# Shaping a nanobody against a UPF0033 protein

The target is a UPF0033 domain-containing protein from Methylophilus.

Target sequence: MHTNIDIELDLTGLDSPLPMLKTKELLDSLSSGQVVLVKTTAAGSEQNIRNLINNHPVTLLSLHKQDGVFNFLIEKDAAL

Starting nanobody, numbered sequentially rather than by an antibody scheme: EVQLVESGGGLVQAGGSLRLSCVASGITVSTHALAWYRQPPGNERDWVATIFGGMLQYADSVKGRFTVSRDNAKNTLYLQMNSLEPEDTATYYCWDYRNDIWGQGTLVTVSS

Backbone model:
Amino acid sequence: MHTNIDIELDLTGLDSPLPMLKTKELLDSLSSGQVVLVKTTAAGSEQNIRNLINNHPVTLLSLHKQDGVFNFLIEKDAAL
Amino acid sequence: EVQLVESGGGLVQAGGSLRLSCVASGITVSTHALAWYRQPPGNERDWVATIFGGMLQYADSVKGRFTVSRDNAKNTLYLQMNSLEPEDTATYYCWDYRNDIWGQGTLVTVSS
């Protein structure tokens, strides 16, 4: 169980394609083991970001929705 | 410096097809986040589709009808538009996310 967040990315209020683009840009830049918190609100954004996570070397640690805000906690996998 | 030049617009009947091109210079289409937008007459620009590496995303209004592709050797982004409807009438723009650069646009008119 980890408690440290290395980067917080607040994408609330942004419309497509920005949440997806900014999240992918962040995930591409992470070092092994870094943990990020990504916040979004746009409809459809949850599925787009889940698809992005499934196609990157990262692990979704948790996802919760509160007051219309999706909070993705994501960790960069260990390098091979 | 970065330039994007759209082409391929024109007049087409409903149900028809058209392929737009966006030729890029100063960036590499295979690695940059690029998008298509369109601006219907008298309206705001609407997002159409995005390509970023292997990621492809489409607006719900064009899913199944429009396809984004690229030719890395020609440094060109394409938008294949099938089953066109009058509501697809717009000026279509290519956009580079990183540099916030737009092309000058290409007009597509879909007649009934």
């Amino acid at each position: 169980m980890h408690t440290n967040i290395d980067i917080e990315l607040d994408l609330t209020g942004l419309d497509s394609p920005l949440p997806m683009l900014k999240t992918k840009e962040l995930l591409d830049s992470l070092s092994s083991g870094q943990v990020v918190l990504v916040k979004t609100t746009a409809a459809g954004s949850e599925q787009n970001i889940r698809n992005l996570i499934n196609n990157h070397p990262v692990t979704l640690l948790s996802l919760h929705k509160q007051d219309g805000v999706f909070n993705f906690l994501i960790e960069k996998d260990a390098a091979l | 410096e970065v330039q994007l030049v759209e082409s391929g617009g024109g007049l087409v009947q409903a149900g028809g097809s058209l392929r737009l091109s966006c030729v890029a210079s100063g960036i590499t289409v295979s690695t940059h986040a690029l998008a298509w937008y369109r601006q219907p007459p008298g309206n705001e620009r609407d997002w159409v589709a995005t390509i970023f590496g292997g990621m492809l995303q489409y607006a719900d209004s064009v899913k199944g009808r429009f396809t984004v592709s690229r030719d890395n050797a020609k440094n060109t982004l394409y938008l294949q538009m099938n089953s066109l409807e009058p509501e697809d009438t717009a000026t279509y723009y290519c956009w580079d996310y990183r540099n916030d650069i737009w092309g000058q646009g290409t007009l597509v008119t879909v007649s009934s």

Every structure and binding verdict here is a computed prediction, not a measurement.

## Candidate 1

Does the starting nanobody, our first parent, gain or lose affinity with phenylalanine 52 to tryptophan, methionine 55 to glutamine, glutamine 57 to phenylalanine and tyrosine 97 to tryptophan?

Prediction: It loses a great deal. The parent's residues touch target Leu18, Met20, Leu21, Lys24 and Glu25. The candidate has no reliable pose, and no single substitution can be blamed.

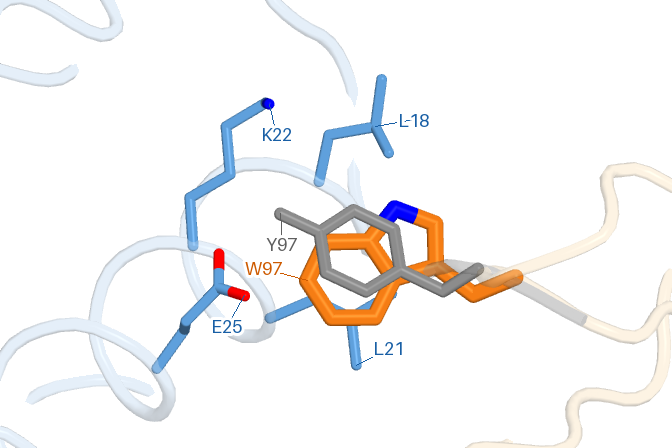
Tyrosine 97 to tryptophan, old side chain gray and new orange, with target Leu18, Leu21, Lys22 and Glu25 in blue. Throughout, dashed lines are the polar contacts of just the one model drawn; the text goes by what most predictions agree on, which may be fewer bonds.

## Candidate 2

True or false: threonine 50 to phenylalanine, phenylalanine 52 to tyrosine, glutamine 57 to serine and tyrosine 97 to phenylalanine change binding very little.

Prediction: False; binding deteriorates. Binder Phe50 adds contact with target Pro17 and Met20, but Ser57 only grazes Met20, and Phe97 lacks tyrosine's hydrogen bond to target Glu25. The losses may outweigh the extra packing.

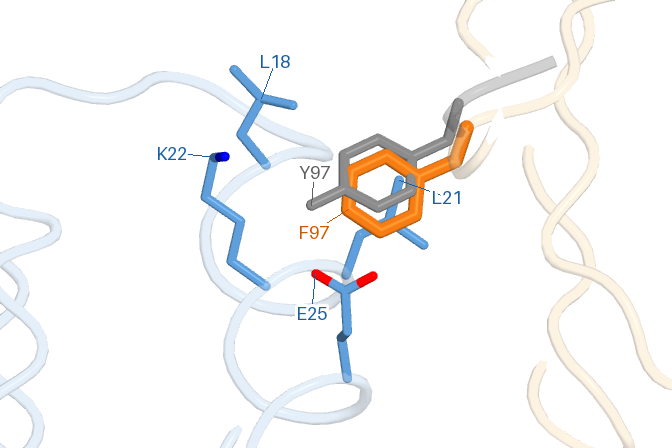
Tyrosine 97 to phenylalanine, beside target Leu21, Lys22 and Glu25.

## Candidate 3

Would phenylalanine 52 to glycine strengthen the grip?

Prediction: No, it weakens it greatly. The parent's CDR2 ring lies against target Leu21 and Lys24. Glycine has no side chain, and no dependable pose remains, suggesting that this packing anchors the binder.

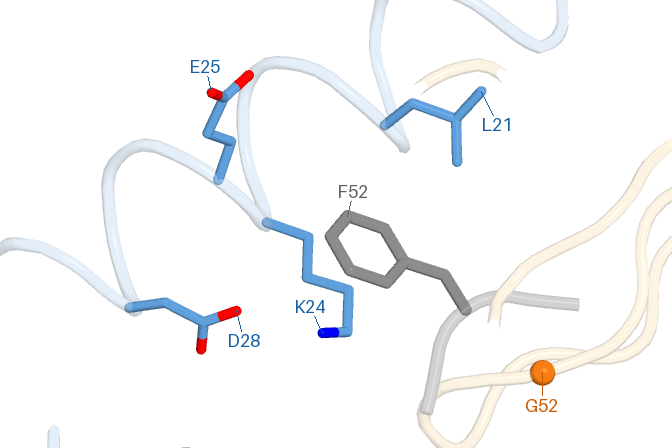
Phenylalanine 52 to glycine, beside target Leu21 and Lys24.

## Candidate 4

Is affinity gained or lost with alanine 33 to glycine, threonine 50 to serine, phenylalanine 52 to leucine and glutamine 57 to alanine?

Prediction: Much is lost. Each substitution trims a side chain facing target Met20, Leu21 or Lys24, and no clear pose emerges. Together they probably leave too little packing surface.

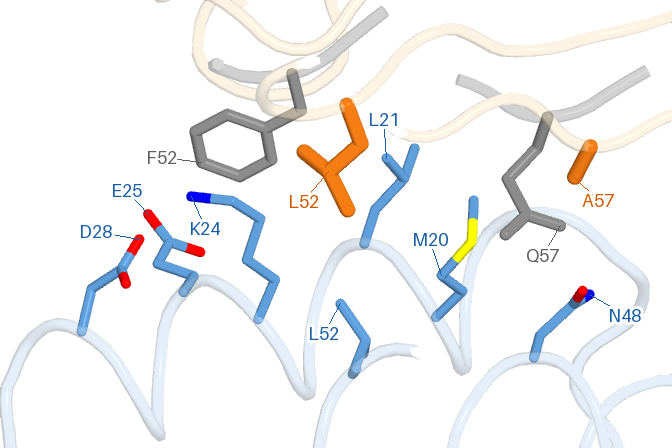
Phenylalanine 52 to leucine and glutamine 57 to alanine, near target Met20, Leu21 and Lys24.

## Candidate 5

True or false: threonine 50 to lysine, phenylalanine 52 to valine, methionine 55 to tryptophan and tyrosine 97 to histidine hardly affect binding.

Prediction: False; binding deteriorates sharply. The binder cannot be placed with confidence. Adding a charge beside hydrophobic target Leu21 while removing the binder's Phe52 ring could be costly, though neither effect is isolated here.

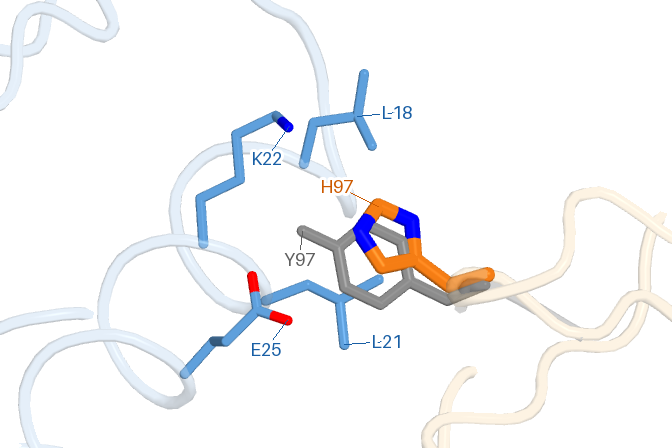
Tyrosine 97 to histidine, laid onto the parent's pose near target Leu21 and Glu25.

## Candidate 6

Would methionine 55 to tyrosine with tyrosine 97 to aspartate tighten binding?

Prediction: No, it weakens the grip. The pose changes: binder Tyr55 meets target Ile5 and Leu37, while Asp97 touches target Ser62 and hydrogen-bonds to the Leu63 backbone. Repulsion between aspartate and target Glu25 might disfavor the original site.

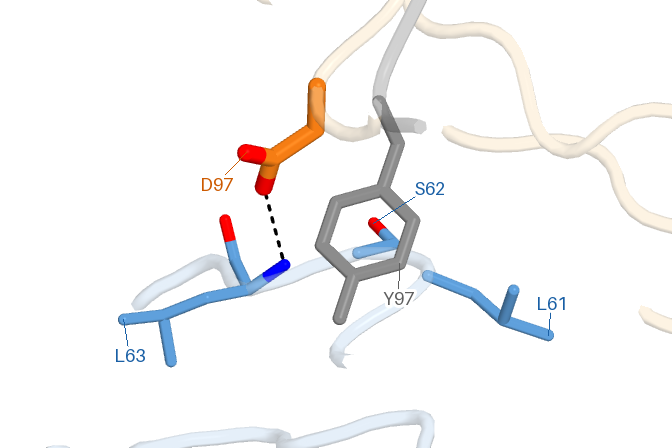
Tyrosine 97 to aspartate near target Leu61, Ser62 and Leu63, with the parent laid onto the new pose.

## Candidate 7

Does tyrosine 97 to glycine raise or lower affinity?

Prediction: It lowers it steeply. In CDR3, Tyr97 rests on target Leu18 and Leu21 and hydrogen-bonds to Glu25. Glycine yields no trustworthy pose, pointing to another anchor.

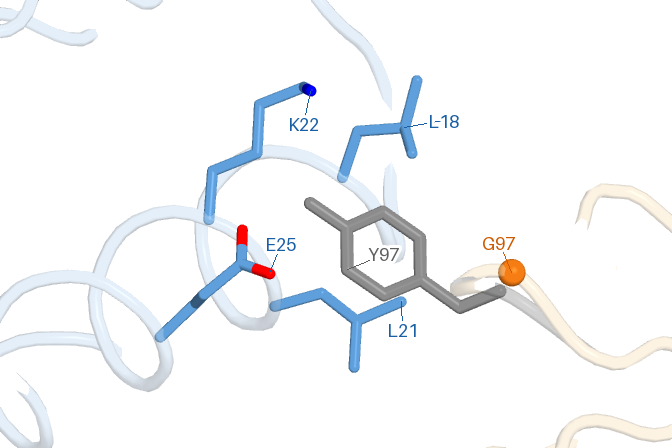
Tyrosine 97 to glycine, laid onto the parent's pose near target Leu18, Leu21 and Glu25.

## Candidate 8

True or false: threonine 50 to valine, phenylalanine 52 to tryptophan, glycine 54 to aspartate and methionine 55 to tyrosine make little difference.

Prediction: False; binding improves. The old contacts persist, while binder Val50 adds target Pro17, Trp52 adds Glu25 and Tyr55 adds Leu52. Framework Trp47 also reaches target Met20; binder Asp54 has no lasting contact. Broader nonpolar and aromatic packing plausibly helps, but the credit belongs to the group. This becomes the parent.

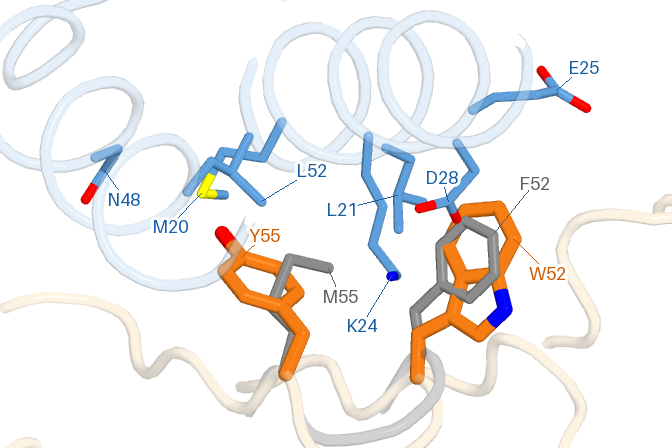
Methionine 55 to tyrosine and phenylalanine 52 to tryptophan, near target Met20, Leu21, Lys24, Glu25 and Leu52.

## Candidate 9

Would alanine 33 to leucine, tyrosine 55 to proline, glutamine 57 to serine and tyrosine 97 to asparagine strengthen the new parent's grip?

Prediction: No, it becomes far weaker. The binder gives up both rings and the glutamine that now hydrogen-bonds to target Asn48. Without a credible pose, these losses cannot be disentangled.

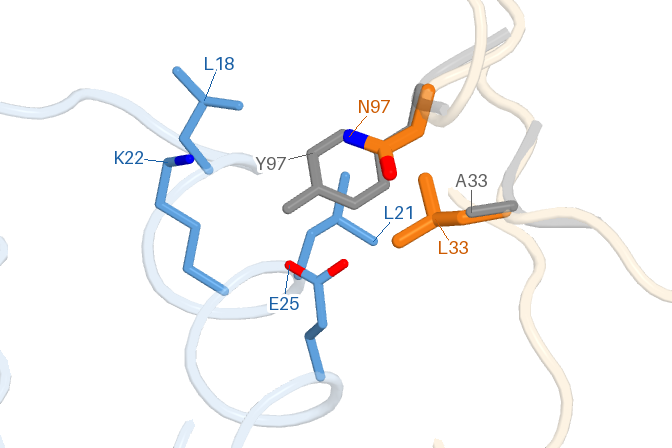
Tyrosine 97 to asparagine and alanine 33 to leucine, laid onto the parent's pose near target Leu21 and Glu25.

## Candidate 10

Does tyrosine 97 to leucine gain or lose affinity?

Prediction: It loses heavily. Leucine could suit target Leu18 and Leu21, yet no reliable pose appears. Hydrophobicity alone apparently cannot replace a flat ring with a hydroxyl reaching target Glu25.

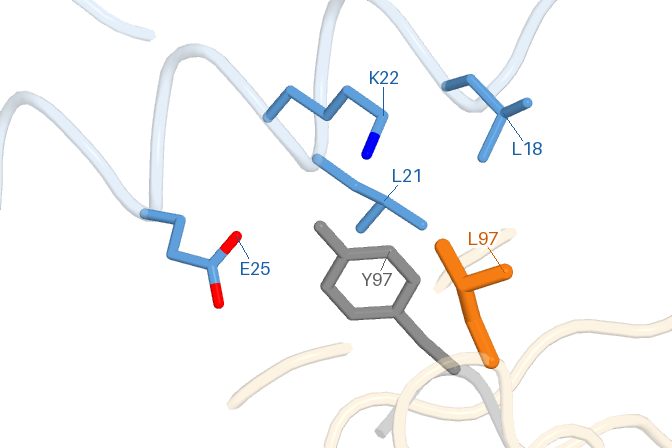
Tyrosine 97 to leucine, laid onto the parent's pose near target Leu18, Leu21 and Glu25.

## Candidate 11

True or false: glutamine 57 to aspartate leaves binding much the same.

Prediction: False; binding improves. Binder Asp57 leaves target Met20 but keeps the packing and hydrogen bond with Asn48. A short carboxylate may partner that amide better, although the contacts alone do not explain the gain. Asp57 is carried forward.

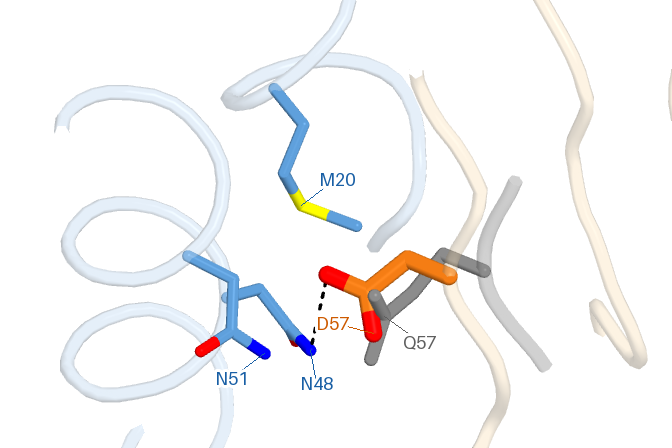
Glutamine 57 to aspartate, beside target Met20, Asn48 and Asn51.

## Candidate 12

Would histidine 32 to tyrosine strengthen the grip?

Prediction: No, binding stays roughly where it was. Neither residue at this CDR1 position touches the target consistently, which probably explains the indifference. The parent is kept.

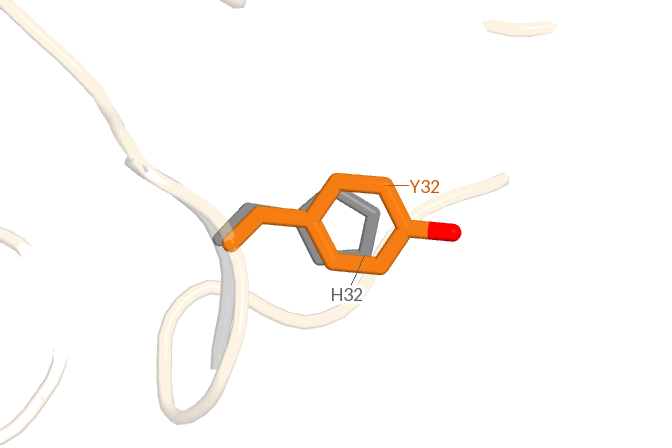
Histidine 32 to tyrosine, with no target residue near enough to draw.

## Candidate 13

Does affinity rise or fall with tyrosine 58 to glycine and tyrosine 97 to arginine?

Prediction: It falls. Binder Arg97 forms a salt bridge with target Glu25, but loses Leu18 and approaches positively charged Lys22. Target Leu21 gains binder Ala33 but loses Trp95, while binder position 58 still just brushes target Asn48. Repulsion and lost packing may offset the bridge, and glycine may loosen CDR2.

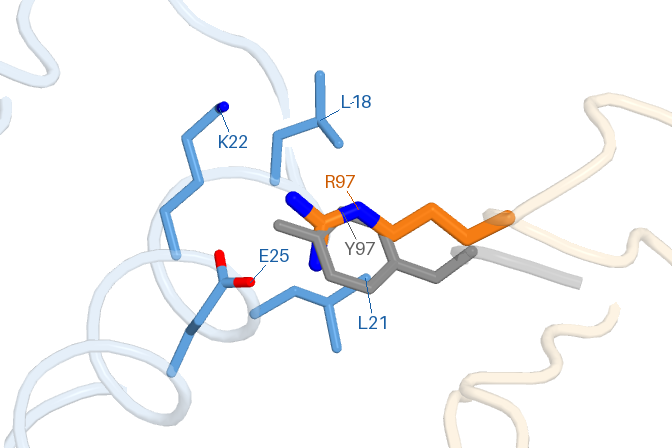
Tyrosine 97 to arginine, beside target Lys22 and Glu25.

## Candidate 14

True or false: aspartate 57 to asparagine with tyrosine 97 to valine scarcely alters binding.

Prediction: False; binding deteriorates severely. The parent's residues hydrogen-bond to target Asn48 and Glu25, whereas the candidate finds no convincing pose. Earlier results make losing tyrosine the likelier cause, but Asn57 may contribute.

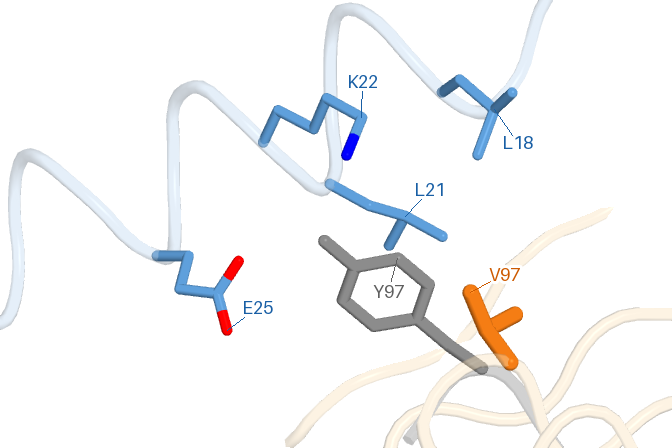
Tyrosine 97 to valine, laid onto the parent's pose near target Leu21 and Glu25.

## Candidate 15

Would tyrosine 97 to phenylalanine alone tighten binding?

Prediction: No, it weakens the grip. The ring keeps its packing and adds target Lys22, but the hydrogen bond to Glu25 disappears. Binder Asp57 also stops packing against target Asn48. The ring seems sufficient to hold the pose, with the hydroxyl adding predicted strength.

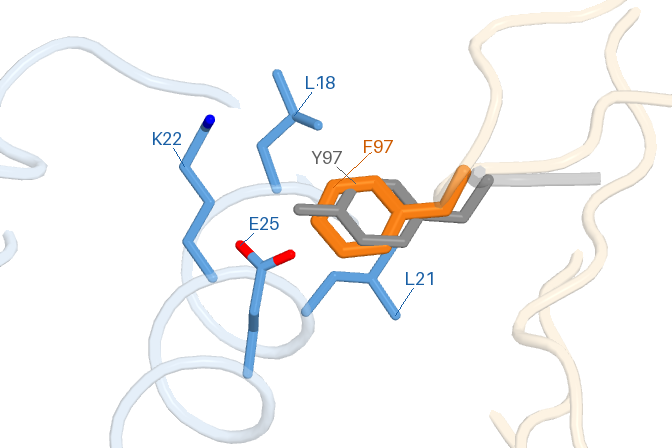
Tyrosine 97 to phenylalanine, among target Leu18, Leu21, Lys22 and Glu25.

## Candidate 16

Is affinity gained or lost with histidine 32 to tyrosine and leucine 56 to isoleucine?

Prediction: It is gained. Binder Leu56 had no stable contact, but the Ile56 backbone hydrogen-bonds to target Asn51, which binder Asp57 now packs against. Tyr32 still lacks steady contact and was neutral alone, so isoleucine probably drives the gain, perhaps by adjusting the backbone. Both substitutions are kept.

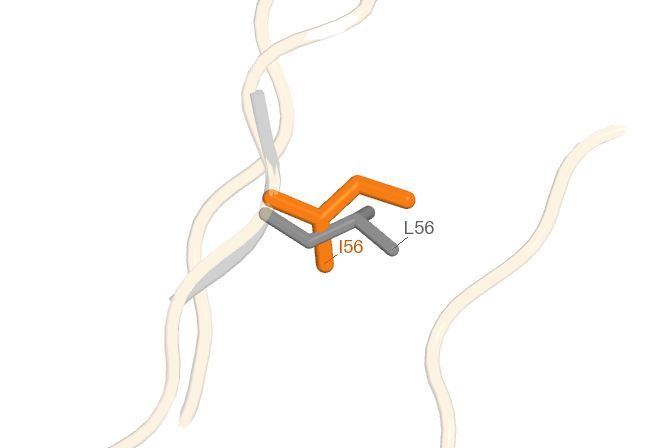
Leucine 56 to isoleucine, with no target residue near enough to draw.

## What this target wants

Candidate 16 is the best design, predicted to bind far better than the start through a confidently modelled interface. It carries Tyr32, Val50, Trp52, Asp54, Tyr55, Ile56 and Asp57.

Final sequence: EVQLVESGGGLVQAGGSLRLSCVASGITVSTYALAWYRQPPGNERDWVAVIWGDYIDYADSVKGRFTVSRDNAKNTLYLQMNSLEPEDTATYYCWDYRNDIWGQGTLVTVSS

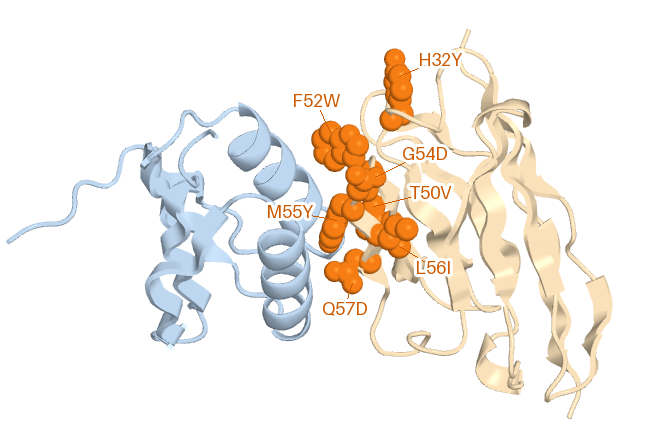
The final complex, target pale blue and binder pale orange, with side chains changed from the start as orange spheres.

The predictions favor nonpolar and aromatic cover for target Pro17, Met20 and Leu21, supplied by binder Tyr37, Trp47, Val50, Trp52, Tyr55 and Trp95. Position 52 appears to need a large ring. Position 97 favors tyrosine, whose ring meets target Leu18 and Leu21 while its hydroxyl reaches Glu25. At the polar edge, binder Asp57 hydrogen-bonds to target Asn48 and Asn51, and the Ile56 backbone to Asn51.

The predictions discourage removing the side chain at binder position 52 or replacing Tyr97, even with phenylalanine. Either charge looks risky at 97, where target Lys22 and Glu25 both lie close, though charges were tried only alongside other substitutions.